# Designing a nanobody against a DUF4911 protein

The target is a DUF4911 domain-containing protein from Nitrospinota, possibly just one domain of it.

Target sequence: MTTAPTETVQLRYEVETKDIAYIVSIFECYENFAIVRTIDRSRGWIELITAPHFVEETITMMKALASEISLRRIEDSES

Starting nanobody, numbered sequentially along the chain: QVQLQESGGGLVQAGGSLRLSCAASGSIGSLYPMGWYRQAPGKEREFVATILARGATLYADSVKGRFTISRDNAKNTVYLQMNSLKPEDTAVYYCAVLVPPDYYGSYYELYWGQGTQVTVSS

Predicted complex (target, then binder):
């Protein structure tokens, strides 16, 4: 990808605020397919920014985390 | 203060199997994510597999279907069963644990073992 506007996908999740650092650490330490950005810390809203071809792997990682911590995916229209 | 000791590496022919073990010691009051990375000569260290605190597992695409990670919680030990080994699996395999911040640290940190050599001959 050589252009400044990117083919990125944003997946949004609501998590507990105490778990945000953990989620960041997981993505930084394992595979690093996505970047975690906090949308609203008080509500626990985060955004995973990834490439289209990593969407499935990103969702798989979040599903694995969902068995460990409380999180749910939220739709883009709710932002 | 967390110490990791890997074992089980060695020389094996392609198509063979090995089982790596990683015993964690020290004061870890909860189960933490533990996993395996590997580094071949001249390459960057790469993720292999992890098992999360409550048992969920994640694998690198290059090892899915061939490697299995498991944990014995009573022994605080993580295992990597490696089947259908290929020459490209040759590397030093490192155990790692992801430790949450506490009085001794300010971030989640990976703590590493010393590594165990796996060599797969063609």

Every structure and every change in binding described here is a model's prediction, not an experimental observation.

## Binder position 58 and the CDR3 loop

The first mutant swaps two binder leucines: L58 in CDR2, which rests on target M61 and A64, and L110 in CDR3, which rests on target C29. Good or bad for binding: L58V with L110S?

Good, the prediction says. V58 keeps target M61, S110 only grazes target C29, binder Y37 settles against that cysteine, and binder R45 gains a salt bridge to target E31. Smaller side chains may let the framework sit closer. Both swaps carry forward into the best design so far, on which the next mutant is built.

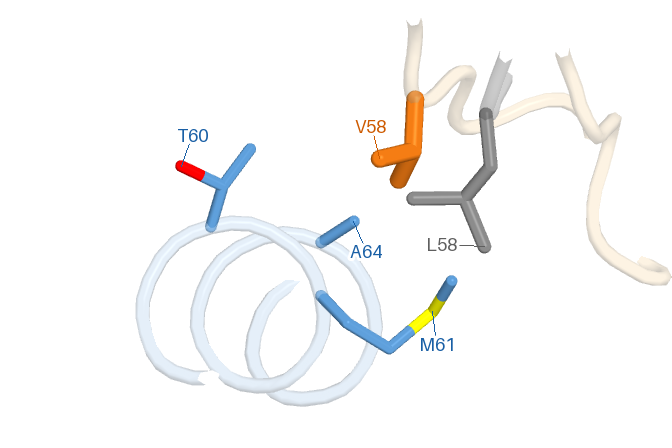
L58V near target T60, M61 and A64, with the old side chain gray, the new one orange and target residues blue. Throughout, dashed lines are the polar contacts of just the one model drawn; the text follows the consensus of the predictions, so the two can differ.

Binder G55 in CDR2 hydrogen-bonds through its backbone to target E68, while L98 in CDR3 lies against target S25, I26 and C29. What's the binding verdict on G55L with L98F?

Unfavorable: much weaker predicted binding, with no reliable placement on the target. Leucine may strain the glycine's turn, or phenylalanine may be too bulky for the target helix.

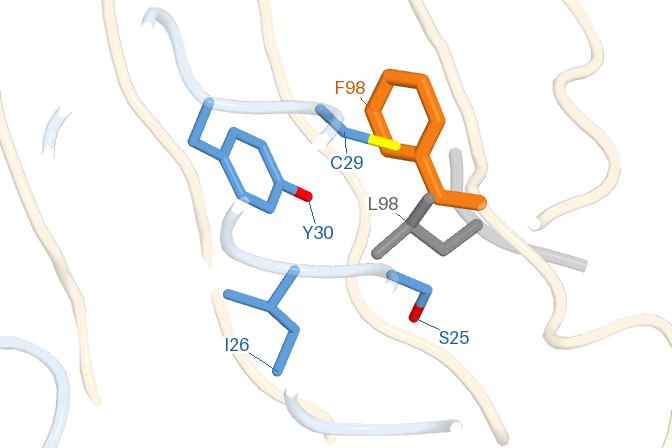
L98F beside target S25, I26, C29 and Y30.

Binder V58 touches target M61, and V99 in CDR3 has no lasting target contact. Does the V58L, V99A mutant bind more tightly or more loosely than the best design so far?

Far more loosely, as modelled. L58 still meets target M61 and A99 stays clear, so the contacts leave the drop unexplained.

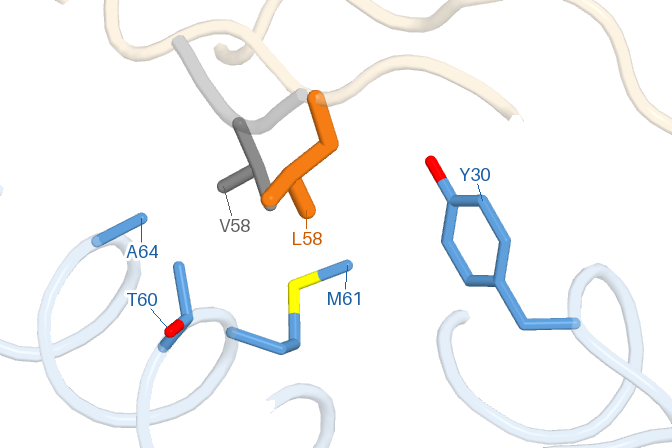
V58L among target Y30, T60, M61 and A64.

The next mutant again changes binder V58, on target M61, along with S110, which skims target C29. Is the binder improved by V58L with S110K?

It appears not; predicted binding worsens sharply. L58 reaches target F33, T60 and M61, K110 leans on target C29, and binder P33 meets target I26, but the salt bridge from binder R45 to target E31 disappears. The longer side chains may shift the binder, so added contact need not mean a better fit.

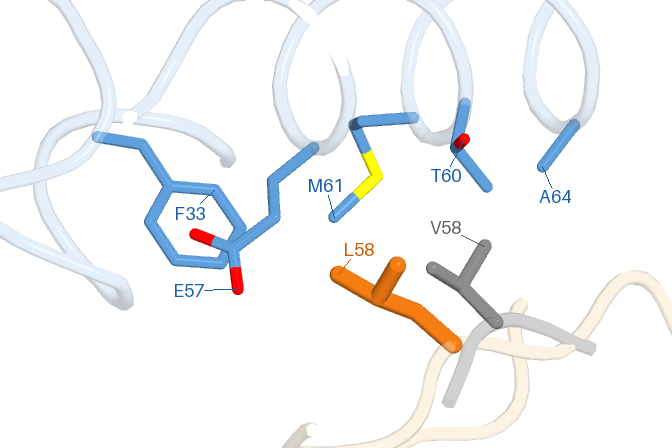
V58L with target F33, E57, T60, M61 and A64.

Binder A56 in CDR2 nestles against target A64 and E68, its backbone hydrogen-bonding to the latter; L98 covers target S25, I26 and C29. Good or bad for binding: A56R with L98S?

Very bad, by prediction, and the complex becomes uncertain. Arginine could pair with glutamate but may not fit here, while serine gives up leucine's nonpolar surface.

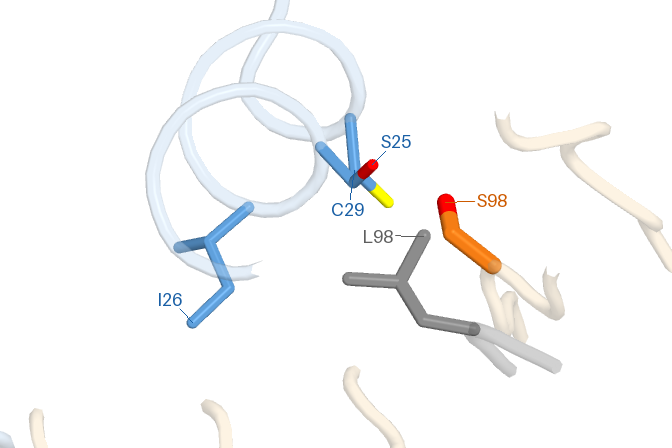
L98S laid onto the earlier design's pose, near target S25, I26 and C29.

## CDR2 and CDR3 across the target's helices

Binder T50 in CDR2 touches target M61, whereas P101 in CDR3 makes no consistent contact. What's the binding verdict on T50V with P101L?

Favorable: stronger predicted binding. V50 touches target Y30 as well as M61, the backbones of binder G35 and A96 hydrogen-bond to target Y30, and binder P33 meets target I26. A methyl in place of threonine's hydroxyl plausibly suits these hydrophobic neighbors, though L101, still off the target, could help through loop shape. Both swaps are kept.

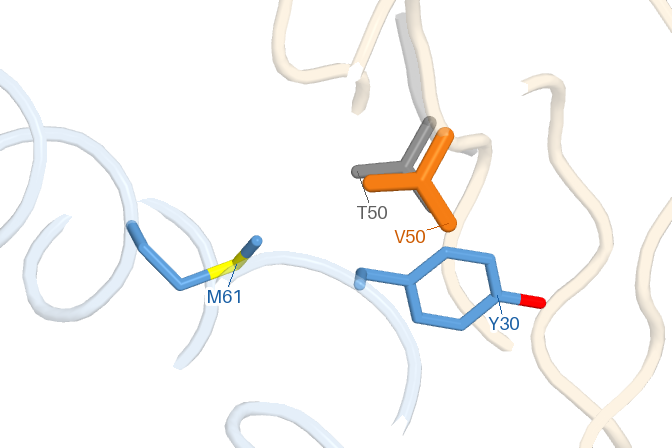
T50V next to target Y30 and M61.

Binder R54 in CDR2 lies along target E68 and hydrogen-bonds to it through the backbone; L98 now rests on target S25 and I26. Does R54P with L98Q make the binder hold more tightly or more loosely?

Much more loosely in the model, which finds no trustworthy arrangement. Proline lacks a backbone NH to donate, and glutamine puts a polar amide against isoleucine; either could be responsible.

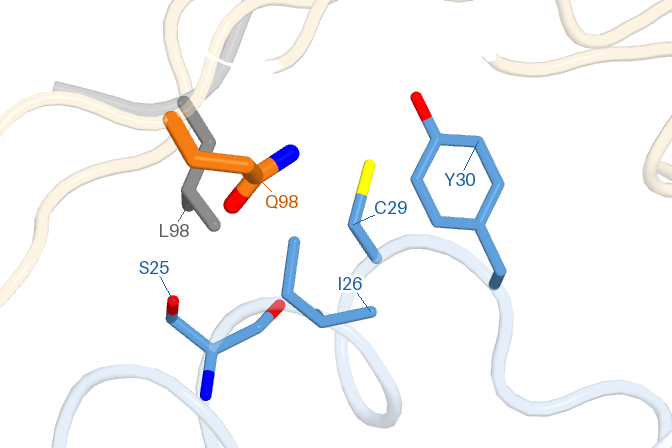
L98Q near target S25, I26, C29 and Y30.

Binder L52 in CDR2 sits against target A64, L65 and E68, and L98 against target S25 and I26. Is the binder improved by L52N with L98N?

It appears not; predicted binding falls steeply, and the binder's position is unresolved. Both largely nonpolar patches probably compensate asparagine poorly for the water it would shed.

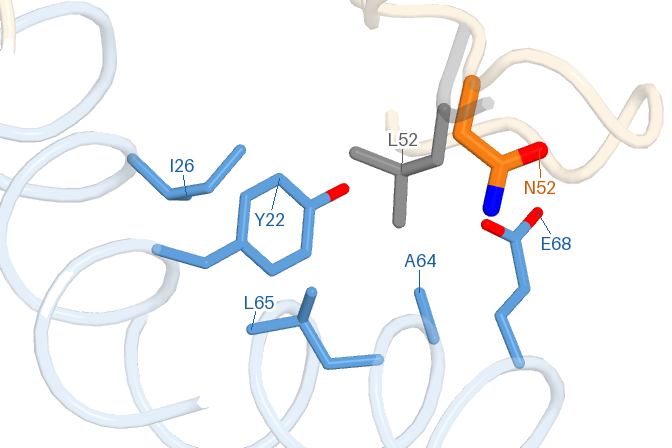
L52N laid onto the earlier design's pose, among target Y22, I26, A64, L65 and E68.

Binder R54 meets target E68 by close contact and a backbone hydrogen bond, while G105 in CDR3 just brushes target K18 and A21. Good or bad for binding: R54K with G105Q?

Neither good nor bad, as computed, so neither swap is kept. K54 preserves the hold on target E68 and adds a hydrogen bond to its backbone; Q105 only brushes target A21. Lysine, also long and positive, seems an adequate stand-in.

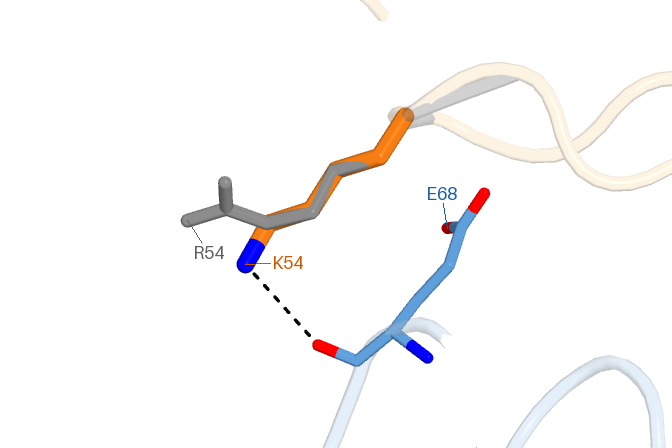
R54K beside target E68.

Binder T57 in CDR2 grazes target A64, and Y108 in CDR3 spreads over target A21, Y22 and S25. What's the binding verdict on T57I with Y108F?

Indifferent: no real predicted change, and the best design so far stands. I57 makes no lasting contact, while F108 covers the same target residues, suggesting that tyrosine's hydroxyl is dispensable.

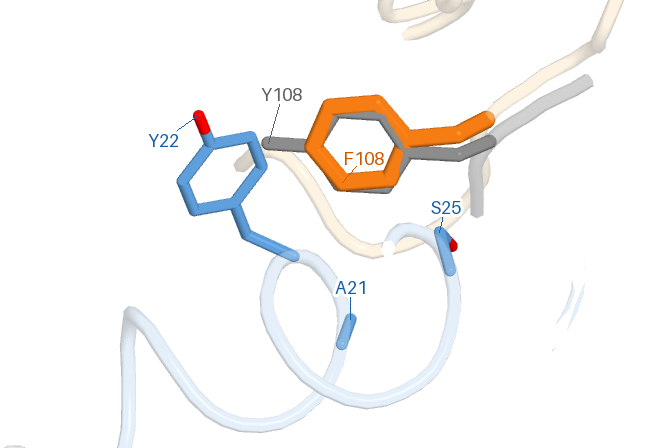
Y108F against target A21, Y22 and S25.

Binder L52 touches target A64, L65 and E68, and R54 also holds target E68. Does the L52S, R54K mutant bind more tightly or more loosely?

Far more loosely, the model predicts, with no dependable docking. Since R54K was tolerated alongside G105Q, suspicion falls on L52S: serine is probably too small and polar to cover target A64 and L65.

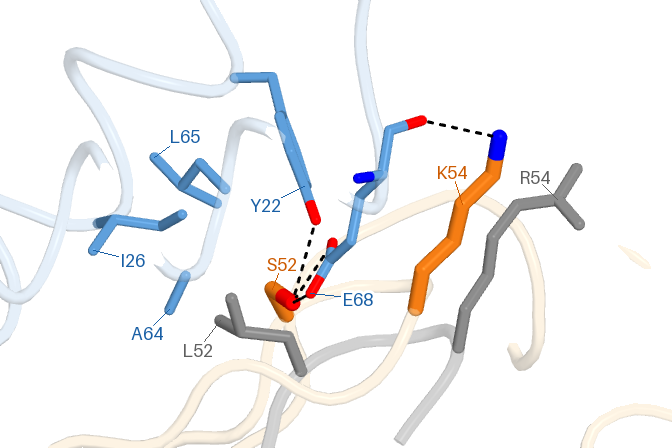
L52S and R54K near target Y22, I26, A64, L65 and E68.

## Around target Y30 and M61

Binder V50 contacts target Y30 and M61, and V58 shares that methionine. Is the binder improved by V50T with V58L?

It appears not; computed binding is much worse. T50 keeps only target Y30, and L58 touches target T60 and M61. Binder P33 loses target I26, and binder G35 loses its hydrogen bond to target Y30. Every mutant restoring L58 has fared badly, hinting at crowding, though always with a second swap present.

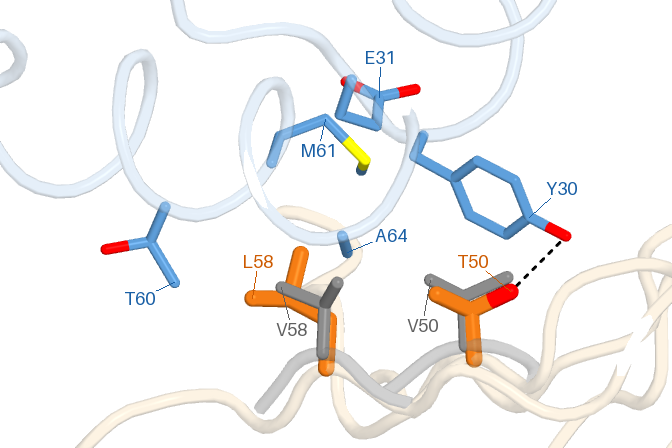
V58L and V50T with target Y30, E31, T60, M61 and A64.

Binder V58 rests on target M61, and Y108 on target A21, Y22 and S25. Good or bad for binding: V58A with Y108F?

Neither, according to the prediction, and the swaps are set aside. A58 and F108 keep those same partners. Position 58 apparently needs little bulk to reach the methionine.

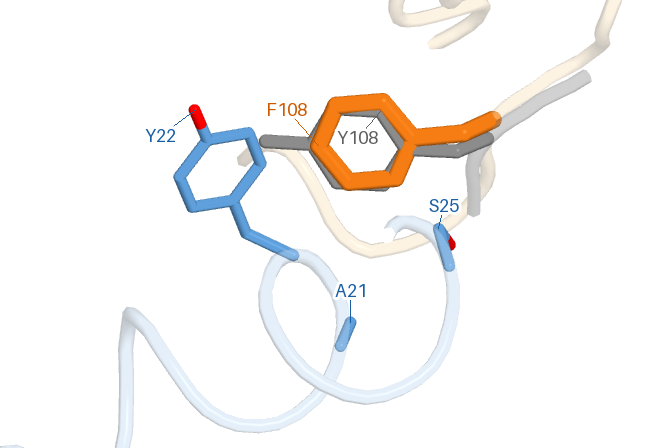
Y108F over target A21, Y22 and S25.

In CDR1, binder P33 touches target Y22 and I26, and both P33 and G35 hydrogen-bond through their backbones to target Y30. What's the binding verdict on P33A with G35L?

Favorable: the model expects stronger binding, and both swaps carry forward. Yet A33 only grazes target Y22 and I26, and L35 only grazes target C29. Binder Y32 now meets target Y22, V58 meets target Y30, and the F47 backbone hydrogen-bonds to target E31. Meanwhile binder V50 and A96 lose target Y30, and S110 loses target C29. The gain may come from a resettled interface, though these contacts do not fully explain it.

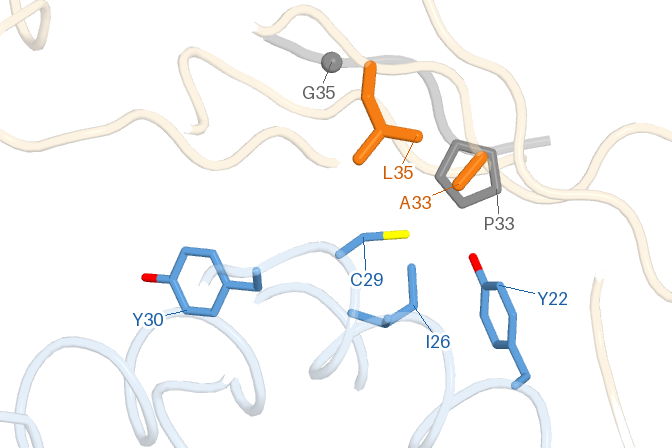
P33A and G35L near target Y22, I26, C29 and Y30.

## The ends of the interface, from target A21 to E68

Binder T57 skims target A64, while Y108 covers target A21, Y22 and S25. Does T57I with Y108L make binding tighter or looser?

Looser, as predicted. I57 has no steady partner, L108 keeps target A21 and Y22 but misses S25, and binder L98 loses target C29. T57I was tolerated with Y108F in an earlier design, so losing the broad ring is the likelier cause.

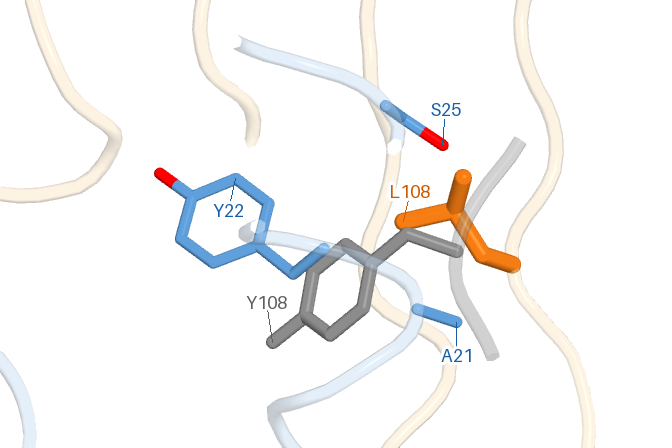
Y108L beside target A21, Y22 and S25, with the old binder laid onto the new pose.

Binder V58 now touches target Y30 and M61, and Y108 still spans target A21, Y22 and S25. Is the binder improved by V58I with Y108H?

It appears not; modelled binding worsens greatly, and no convincing complex emerges. Isoleucine may crowd position 58, or histidine's smaller, more polar ring may cover the helix poorly.

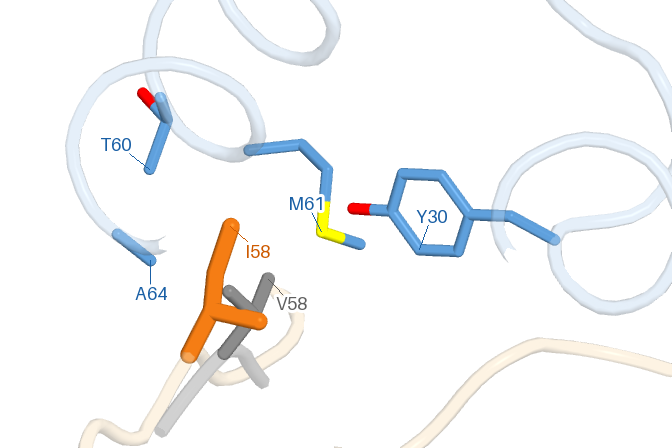
V58I among target Y30, T60, M61 and A64.

Binder R54 lies against target E68 with its backbone hydrogen bond, and G105 lightly touches target A21. Good or bad for binding: R54I with G105L?

Very bad, in the prediction, with the binder's placement left in doubt. Lysine and glutamine were tolerated at these positions, so hydrophobic replacements may be the trouble, perhaps through losing the positive charge near target E68.

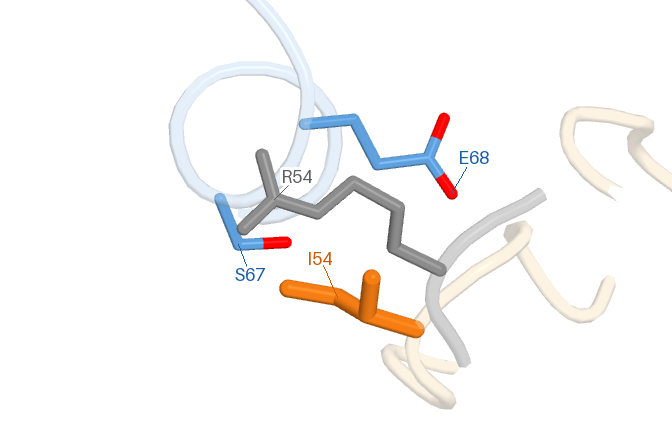
R54I near target S67 and E68.

Binder G55 offers a backbone hydrogen bond to target E68, and L98 rests on target S25, I26 and C29. What's the binding verdict on G55S with L98F?

Unfavorable: much weaker computed binding. S55 keeps the hydrogen bond, but F98 trades target I26 for E28. Binder Y108 leaves target A21 and Y22 and hydrogen-bonds to target E28, while binder A33 gains target Y22 and V50 gains target M61. The larger ring at 98 plausibly displaces CDR3, though G55S may contribute.

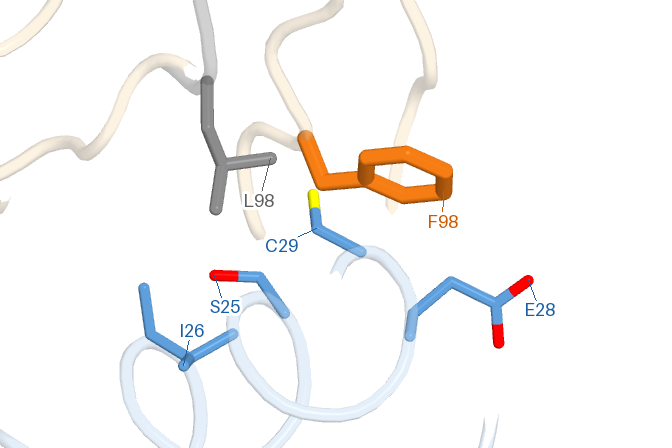
L98F with target S25, I26, E28 and C29.

## What the target wants

The best design overall carries P33A, G35L, T50V, L58V, P101L and L110S. It is predicted to bind far better than the starting nanobody, with a confidently modelled interface.

Final sequence: QVQLQESGGGLVQAGGSLRLSCAASGSIGSLYAMLWYRQAPGKEREFVAVILARGATVYADSVKGRFTISRDNAKNTVYLQMNSLKPEDTAVYYCAVLVPLDYYGSYYESYWGQGTQVTVSS

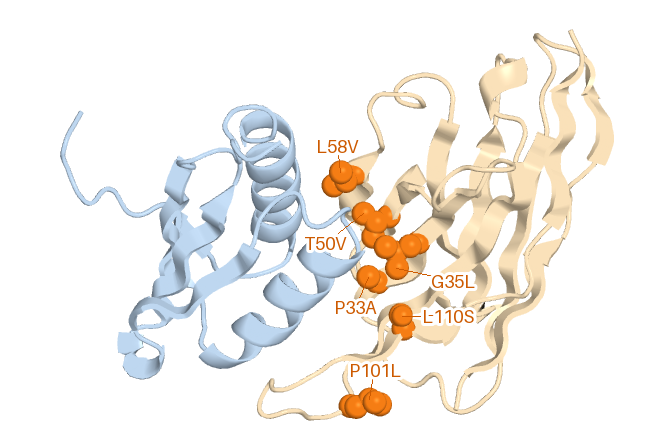
The final complex, with the target pale blue, the binder pale orange and side chains that differ from the start as orange spheres.

The predictions favor leucine at binder 52, against target A64 and L65, and at binder 98, against target S25, I26 and C29. Every mutant replacing either fares much worse, although all carry a second swap. Binder 108 does best with tyrosine or phenylalanine over target A21, Y22 and S25.

The backbone of binder 53 to 56 hydrogen-bonds to target E68, and the predictions favor keeping G55 and A56, with arginine or lysine at 54. They also favor valine at 50 and a small nonpolar residue at 58, near target Y30 and M61. Binder Y32 rests on target Y22, while framework Y37 and F47 hold target C29, Y30 and E31. Binder D61 remains near the like-charged target E57, a possible repulsion left untested.

On these predictions, avoid polar residues at binder 52 and 98, phenylalanine at 98, leucine or isoleucine at 58, proline or isoleucine at 54, and leucine or histidine at 108.